User: The target is an HTH hxlR-type domain-containing protein from Micrococcales: MSNQKGTEGEVSMDCESHNVPVLQKLFSKLGSKWSLLILIFLEQNPPHIRFTELKRQIKGVSQKMLAQTLKELERDGLVARQMHAEIPPRVEYSLTELGKSLLPVARGFAEWALKNETVIEQKREEFDLRFAD

The starting binder is a nanobody, numbered sequentially along its chain: EVQLVESGGGLVQAGGSLRLSCAASGSDSVSLLMRWYRQAPGKQRELVASILIFGVTKYVDSVKGRFTISRDNAENTLYLQMNSLKPEDTAVYYCWDIRDFFSPEHYWGQGTQVTVSS

In silico complex, binder last:
Amino acid sequence: MSNQKGTEGEVSMDCESHNVPVLQKLFSKLGSKWSLLILIFLEQNPPHIRFTELKRQIKGVSQKMLAQTLKELERDGLVARQMHAEIPPRVEYSLTELGKSLLPVARGFAEWALKNETVIEQKREEFDLRFAD
Amino acid sequence: EVQLVESGGGLVQAGGSLRLSCAASGSDSVSLLMRWYRQAPGKQRELVASILIFGVTKYVDSVKGRFTISRDNAENTLYLQMNSLKPEDTAVYYCWDIRDFFSPEHYWGQGTQVTVSS
């Protein structure tokens, strides 16, 4: 981080929190419970959806967590936010083209999971039985 | 508290069709994964079909091509279209769902009887 270092030490600010590599940031964010789930629900509600309706559809998400996650997804260019200057104001969310491009990856994972869940469950049971003794 | 209620069962001749419905009430949330199970007399309950929120499906081999699972998220309703029914499809059919992959919480319906006569 280029900080406030006068003549003695203009150490680059690049190593601080703002210099986390984009890929590392994306993997951390998309591995969170809410980020990918929110993208899926946005895809299921074209062309856009209000905050309160999105919160209603997703069991267990707090208002704070949904707002924070939507803001981060907007920052990443995956989600678009549109405010309509009505009385009261109407705020709606939608997927961007970039956001839509991520969903085939999520769909592929889900297909793999459904196909293999029985085999994985069987392997877990076999493992647990080996260590029961 | 989520309550699942199946309907659409009945008596039908072999080769016929039935459409099962499962309505969810008691929660405004949308189900993440829904399934149909069936249990024939004297047998264990078995998975018939699954559908995820974004439409990915899976069927047991014995019903592929004959049964179609679908869902209506706006109505919070699950469907099973059963065509080319056979006597071995006779069973009580149960709706099942989960709304949170990170919780063991899940819900069962009461079941609806399907009887296929030869």
């Amino acid at each position: 981080m280029s900080n406030q270092k006068g003549t003695e030490g203009e150490v680059s600010m690049d190593c601080e929190s703002h210099n986390v590599p984009v890929l590392q940031k994306l993997f951390s964010k998309l591995g969170s419970k809410w980020s990918l789930l929110i993208l899926i629900f946005l895809e299921q509600n074209p062309p856009h959806i209000r905050f309160t309706e999105l919160k209603r559809q997703i069991k267990g998400v707090s208002q704070k967590m949904l707002a924070q996650t939507l803001k981060e997804l907007e920052r990443d260019g995956l989600v678009a936010r549109q405010m309509h200057a009505e009385i009261p104001p109407r705020v709606e969310y939608s997927l961007t083209e970039l956001g839509k491009s991520l969903l085939p990856v999520a769909r592929g994972f889900a297909e793999w999971a459904l196909k293999n869940e029985t085999v994985i469950e069987q392997k877990r049971e076999e493992f647990d039985l080996r260590f029961a003794d | 508290e989520v309550q699942l209620v199946e309907s659409g069962g009945g008596l039908v001749q072999a080769g016929g069709s039935l459409r099962l419905s499962c309505a969810a009430s008691g929660s405004d949330s949308v189900s993440l994964l829904m399934r149909w199970y069936r249990q024939a007399p004297g047998k264990q309950r078995e998975l018939v079909a699954s559908i995820l929120i974004f439409g990915v499906t899976k069927y047991v081999d014995s019903v592929k091509g004959r049964f179609t699972i679908s869902r209506d998220n706006a109505e919070n309703t699950l469907y099973l279209q059963m065509n080319s029914l056979k006597p071995e499809d006779t069973a009580v059919y149960y709706c099942w769902d989960i709304r949170d992959f990170f919780s063991p919480e899940h819900y069962w319906g009461q079941g609806t009887q399907v009887t296929v006569s030869s």

Where do they meet?

Advisor: On a mostly helical target surface, where hydrophobic Ile40, Phe41 and Leu114 lie among charged residues such as Lys33, Lys59 and Glu117. All three binder CDRs take part. Every structure and binding outcome here is computed, not measured.

User: How does Ser50→Gln + Asp100→Arg rate as a change to the binder?

Advisor: It is predicted to be very harmful, and no reliable pose emerges. Binder Ser50 only grazes target Leu114, but Asp100 in CDR3 forms a salt bridge with target Lys33. Arginine would put like charges together, a plausible cause.

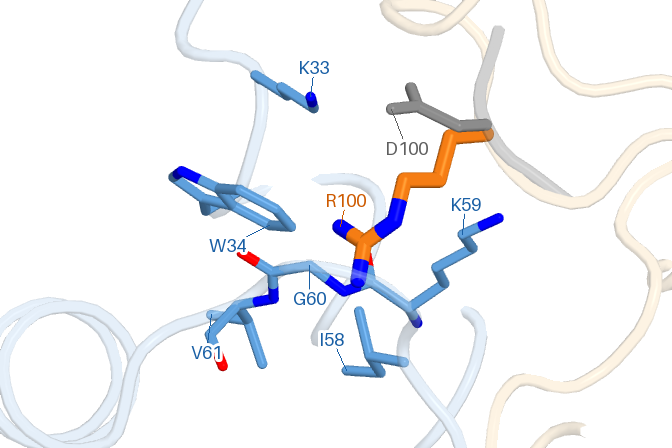
Asp100→Arg overlaid on the earlier pose near target Lys33 and Lys59, with the old side chain gray, the new one orange and target residues blue. These views use one predicted model apiece and draw its polar contacts as dashes; the discussion ignores those that don't recur across predictions.

User: Would you expect Ser29→Pro + Arg35→Pro to destabilise the complex?

Advisor: Yes, severely, and the modelled placement becomes uncertain. In CDR1, Ser29 rests against target Lys59 and Arg35 pairs with target Glu117. Proline cannot keep that salt bridge and may also distort the backbone.

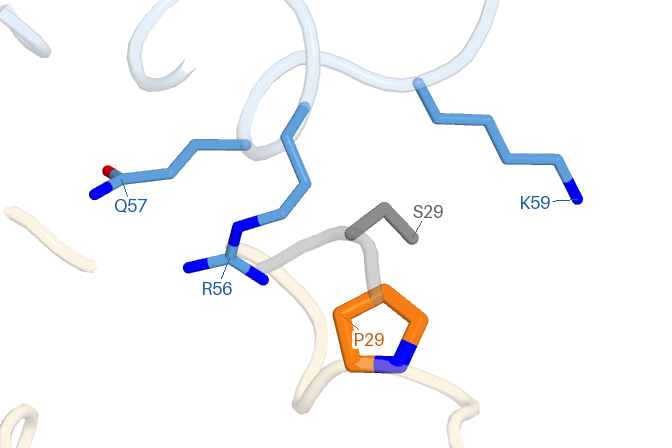
Ser29→Pro overlaid on the earlier pose, beside target Arg56, Gln57 and Lys59.

User: Is Asp28→Thr + Val30→Ile + Phe102→Pro a gain-of-binding variant?

Advisor: No, it is predicted to lose binding. Binder Asp28 hydrogen-bonds through its backbone to target Arg56, Val30 meets target Phe41 and Gln57, and Phe102 lies along target Lys33. Without a dependable new pose, the loss cannot be assigned to one replacement.

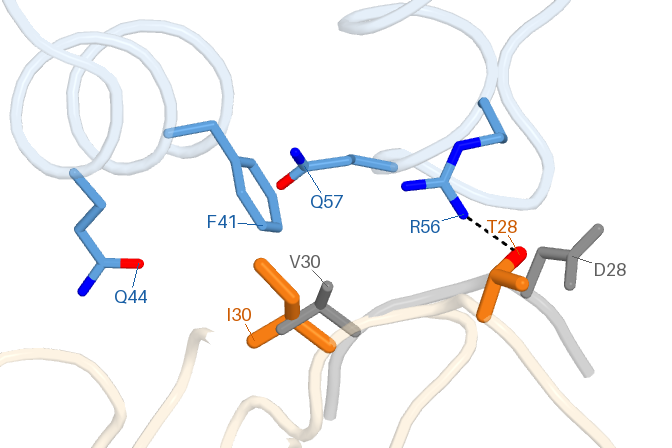
Val30→Ile and Asp28→Thr with target Phe41, Arg56 and Gln57.

User: Does Val30→Ser + Val56→Gln favour or disfavour binding?

Advisor: The prediction strongly disfavours it and leaves the docking unresolved. Binder Val30 touches target Phe41, while Val56 in CDR2 leans on target Arg107 and Glu111. Both replacements give up a compact, branched side chain, which may loosen the packing.

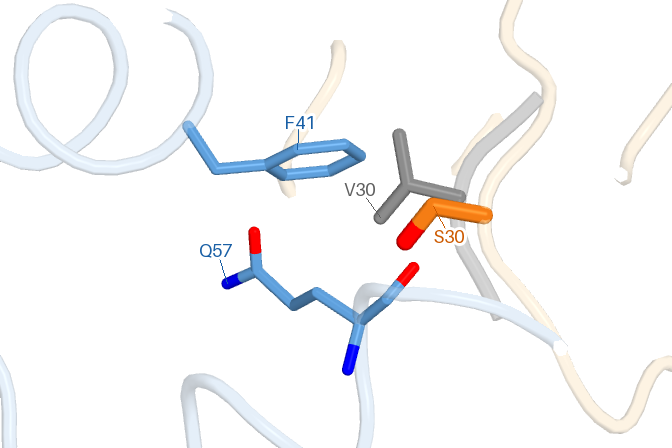
Val30→Ser overlaid on the earlier pose, near target Phe41 and Gln57.

User: Does Asp28→Gly + Ser50→Ala + Phe102→Leu improve recognition of the target?

Advisor: No, predicted recognition worsens, with no trustworthy pose. Glycine removes the side chain beside target Arg56, and leucine removes the flat ring against target Lys33; Ser50 has little contact to lose. The starting design remains the incumbent.

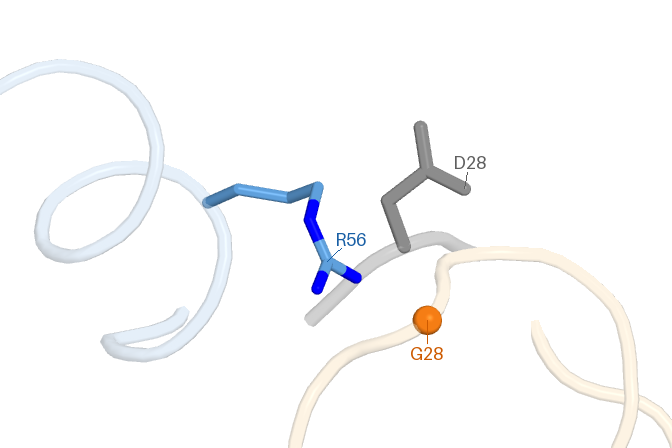
Asp28→Gly next to target Arg56.

User: How would you rate Val30→Thr + Leu32→Trp?

Advisor: Beneficial, according to the prediction, so both replacements enter the incumbent. Binder Thr30 keeps valine's branched shape and its contact with target Phe41, but hydrogen-bonds to the backbone of target Lys59, where Val30 had a backbone bond to Gln57. Position 32 moves from target Phe41 to Lys33, Leu36 and Leu37, whose aliphatic surfaces suit a broad indole ring.

Elsewhere, binder Asp28, Asn73 and Ala74 gain hydrogen bonds to target Gly60, Gln44 and Lys59, respectively. The two replacements share the credit.

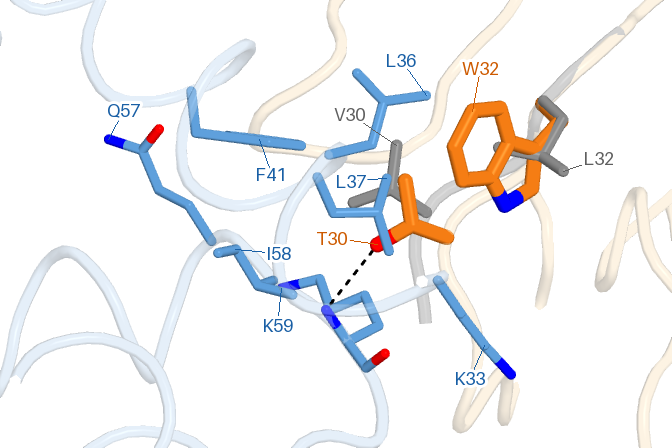
Val30→Thr and Leu32→Trp, with the old binder overlaid on the new pose, among target Lys33, Leu36, Leu37, Phe41 and Lys59.

User: Would Arg35→Lys + Phe54→Ser + Val56→Phe destabilise the complex?

Advisor: Yes, the model indicates a large loss and no settled pose. Phe54 in CDR2 nestles among target Leu36, Ile40, Ala106, Arg107 and Ala110, a largely nonpolar space that serine probably cannot fill. Lysine keeps the charge facing target Glu117 but has less reach, and phenylalanine at 56 may crowd target Arg107 and Glu111.

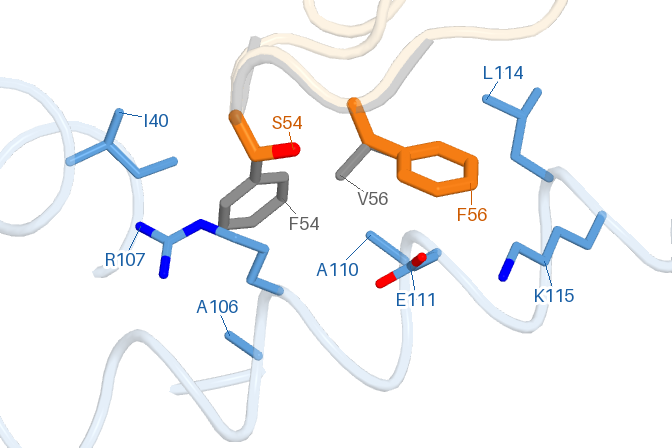
Phe54→Ser and Val56→Phe overlaid on the earlier pose, by target Ile40, Arg107, Ala110 and Glu111.

User: Should Arg35→Met + Phe102→Leu count as a gain of binding?

Advisor: No, predicted binding drops sharply and the pose is uncertain. Methionine is long but uncharged, so it cannot form the salt bridge to target Glu117. Leucine also offers less surface than the ring lying against target Gly31 and Lys33.

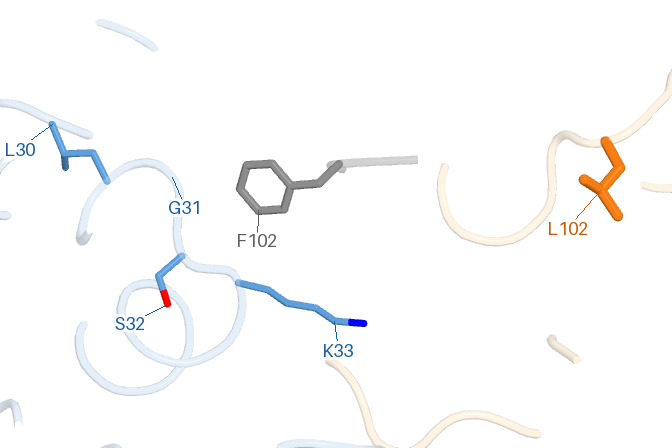
Phe102→Leu overlaid on the earlier pose, beside target Gly31 and Lys33.

User: Comment on whether Ile53→Pro + Phe102→Ile favours binding.

Advisor: It heavily disfavours binding in the model, which finds no convincing placement. Binder Ile53 covers target Ile40 and Phe41, and its backbone hydrogen-bonds to target Gln44. Proline may reshape this part of CDR2, while isoleucine at 102 removes the ring facing target Gly31 and Lys33.

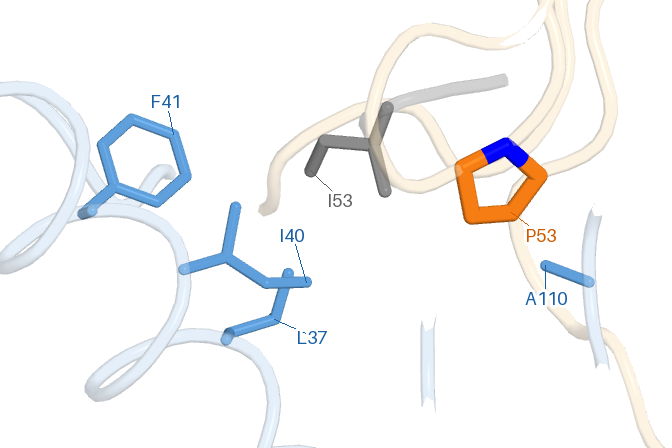
Ile53→Pro overlaid on the earlier pose, near target Leu37, Ile40 and Phe41.

User: Does Thr30→Ile + Thr57→Ile + Phe102→Leu confer better recognition?

Advisor: No, recognition is predicted to worsen, and the binder shifts. Ile30 meets target Lys33 and Leu37, giving up Phe41 and the hydrogen bond to Lys59. Leu102 moves from target Gly31 and Lys33 to Phe27, and position 57 loses its faint touch on target Leu114.

Binder Trp32 also leaves target Leu37, Val56 leaves target Arg107, and Asp28 loses its bond to target Gly60. The new hydrophobic contacts apparently do not repay these losses.

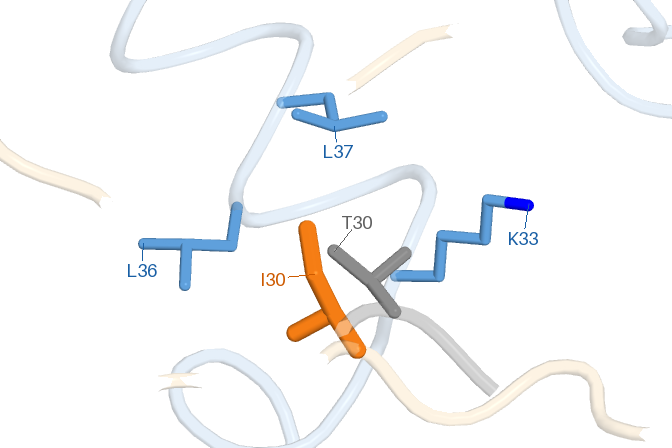
Thr30→Ile, with the old binder overlaid on the new pose, by target Lys33, Leu36 and Leu37.

User: What rating does Arg35→Leu + Leu52→Ser get?

Advisor: Very harmful, most likely, with no credible modelled pose. Leucine at 35 cannot pair with target Glu117, and serine at 52 withdraws hydrophobic cover from target Ala110 and Leu114. Each position plausibly gets the opposite of the chemistry it needs.

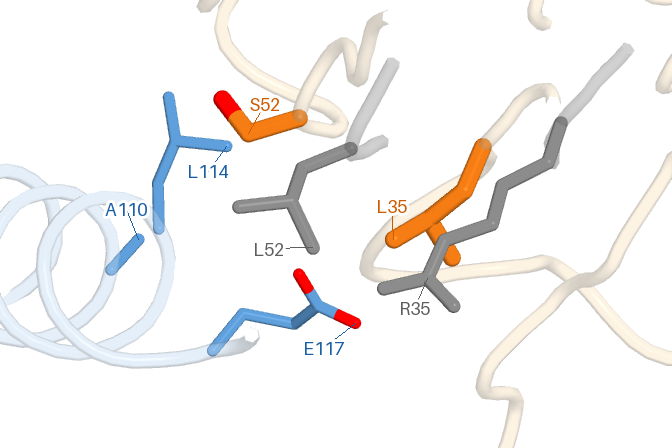
Arg35→Leu and Leu52→Ser with target Ala110, Leu114 and Glu117.

User: Do you expect Asp28→Trp + Ser29→Glu + Leu33→Tyr to destabilise the complex?

Advisor: No, the complex is predicted to be stabilised, and all three join the incumbent. Binder Ser29 only brushes target Lys59 and Gly60, whereas Glu29 forms a salt bridge with target Lys33. Binder Leu33 has no consistent contact, but Tyr33 lays its ring against target Leu114 and Glu117 and hydrogen-bonds to the latter. Trp28 loses the backbone bond to target Gly60 and hardly engages, so the other two seem likelier contributors, though none is isolated.

Meanwhile, Thr30 gains a backbone-to-backbone bond with target Lys59, Val56 trades target Arg107 for Leu114, and Ile53 loses its bond to target Gln44.

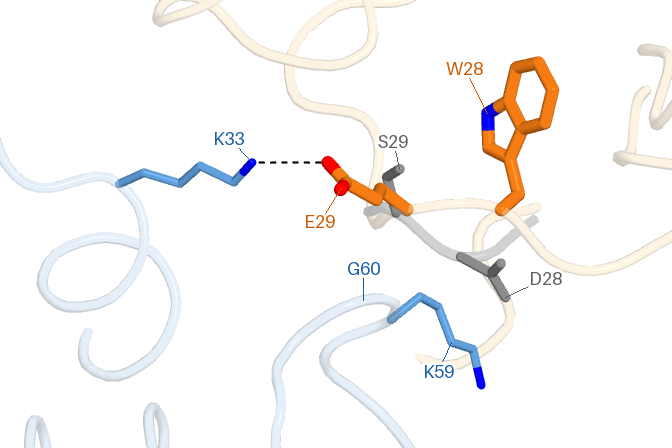
Ser29→Glu and Asp28→Trp with target Lys33, Lys59 and Gly60.

User: Does Leu52→Ile + Ile53→Thr + Thr57→Ile gain binding?

Advisor: No, the computed loss is large, and the pose is unreliable. Threonine at 53 brings a hydroxyl towards nonpolar target Ile40, and isoleucine at 52 branches earlier than leucine, perhaps fitting target Ala110 and Leu114 less well. Binder Thr57 is peripheral, just skimming Leu114.

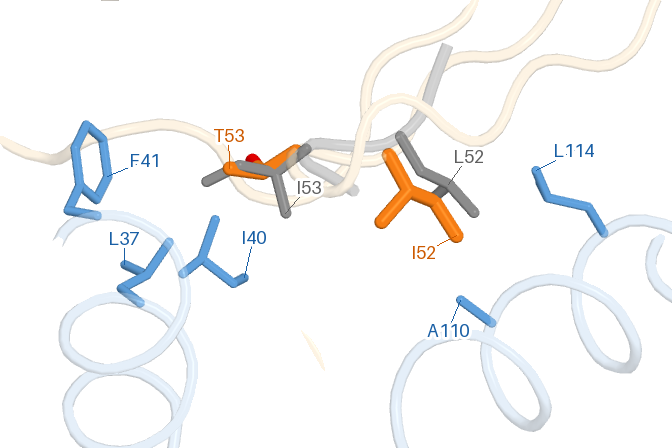
Ile53→Thr and Leu52→Ile with target Ile40, Ala110 and Leu114.

User: Is binding favoured or disfavoured by Trp32→Phe + Phe54→Asp?

Advisor: Strongly disfavoured in the prediction, with no firm placement. Phenylalanine at 32 offers target Lys33, Leu36 and Leu37 a smaller ring. Aspartate at 54 would bury a charge beside target Ile40, Ala106 and Ala110, probably a heavy cost even with Arg107 nearby.

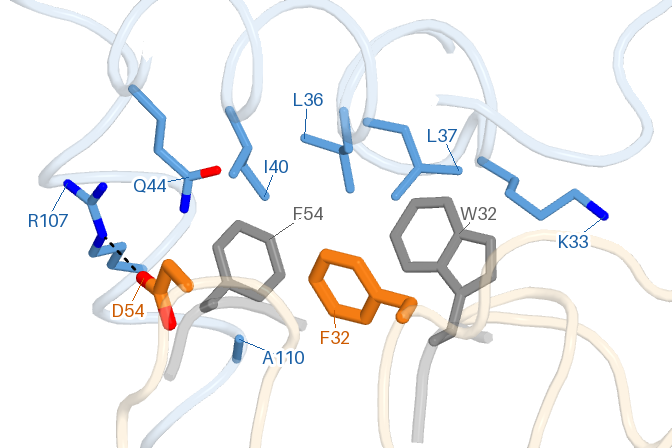
Phe54→Asp and Trp32→Phe with target Leu36, Leu37, Ile40, Arg107 and Ala110.

User: Does recognition improve with Ile53→Asn + Val56→Lys + Phe102→Gln?

Advisor: No, it is predicted to be far worse, and the docking is unclear. Binder Ile53 meets target Ile40, Val56 meets target Glu111 and Leu114, and Phe102 meets target Gly31 and Lys33. Making all three polar presumably weakens that packing, whatever attraction lysine has for Glu111.

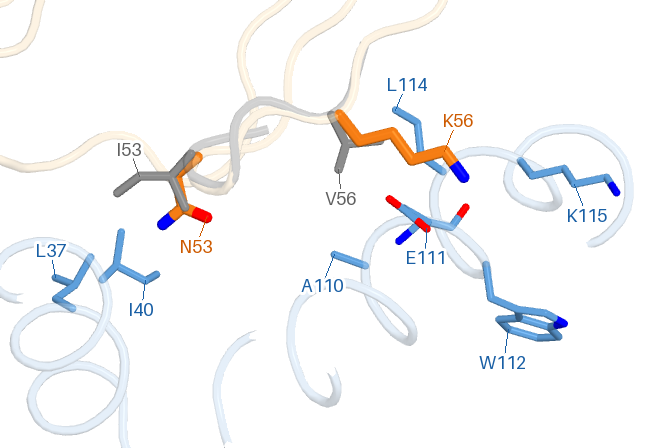
Ile53→Asn and Val56→Lys overlaid on the earlier pose, near target Ile40, Glu111 and Leu114.

User: Rate Tyr33→Asn + Arg35→Tyr + Phe102→Tyr.

Advisor: The model rates it severely harmful and yields no dependable pose. Binder Tyr33 and Arg35 both hold target Glu117; asparagine is probably too short to reach, and tyrosine lacks the charge. Those changes obscure whether an added hydroxyl at 102 is tolerated by target Gly31 and Lys33.

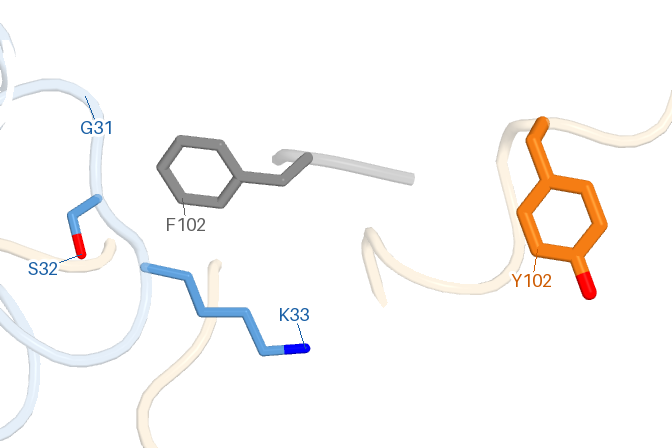
Phe102→Tyr overlaid on the earlier pose, beside target Gly31, Ser32 and Lys33.

User: Would Tyr33→Ile + Phe54→Gly + Phe102→Leu destabilise the complex?

Advisor: Yes, greatly, by prediction, leaving the placement in doubt. Three binder rings disappear. Isoleucine cannot hydrogen-bond to target Glu117, glycine would vacate the space between target Ile40 and Ala110, and leucine probably covers target Gly31 and Lys33 less well.

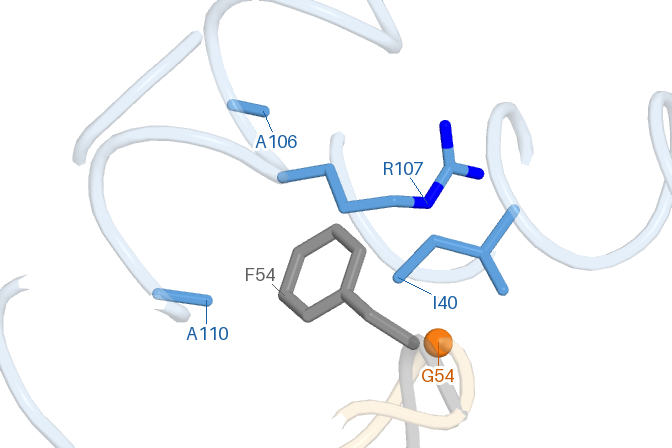
Phe54→Gly overlaid on the earlier pose, among target Ile40, Ala106, Arg107 and Ala110.

User: Which design comes out best?

Advisor: The incumbent carrying Asp28→Trp + Ser29→Glu + Val30→Thr + Leu32→Trp + Leu33→Tyr. It is predicted to bind far better than the start, with moderate confidence in its interface.

Its sequence is: EVQLVESGGGLVQAGGSLRLSCAASGSWETSWYMRWYRQAPGKQRELVASILIFGVTKYVDSVKGRFTISRDNAENTLYLQMNSLKPEDTAVYYCWDIRDFFSPEHYWGQGTQVTVSS

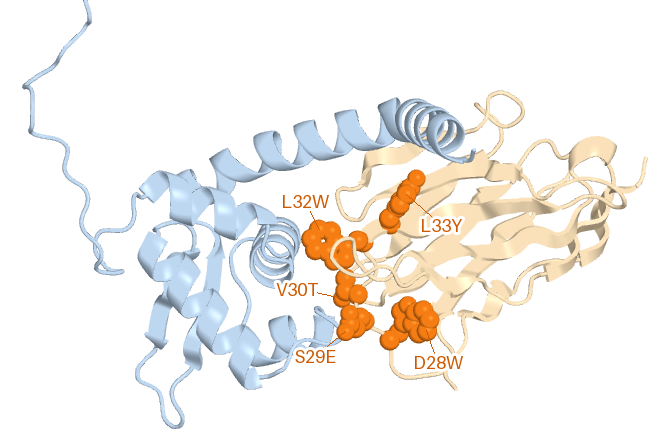
The final complex, with the target pale blue, the binder pale orange and side chains that differ from the start as orange spheres.

User: What does this target want from a binder?

Advisor: The predictions favour hydrophobic packing flanked by matched charges. Binder Trp32 covers target Leu36 and Leu37, while Leu52, Ile53, Phe54 and Val56 supply nonpolar side chains for target Ile40, Ala110 and Leu114. Target Lys33 is met by acidic Glu29 and Asp100 and the ring of Phe102. Target Glu117 is met by basic Arg35 and the hydroxyl of Tyr33.

Small, branched Thr30 suits target Phe41 and the backbone of Lys59. Binder framework residues Asn73, Ala74 and Glu75 add polar links to target Gln44, Lys59 and Arg56.

The predictions argue against replacing binder Arg35 or Phe102, reversing the charge at 100, putting proline in the contact loops, or making the CDR2 hydrophobic residues small or polar. Every variant changes several positions, so these preferences remain inferences from combinations.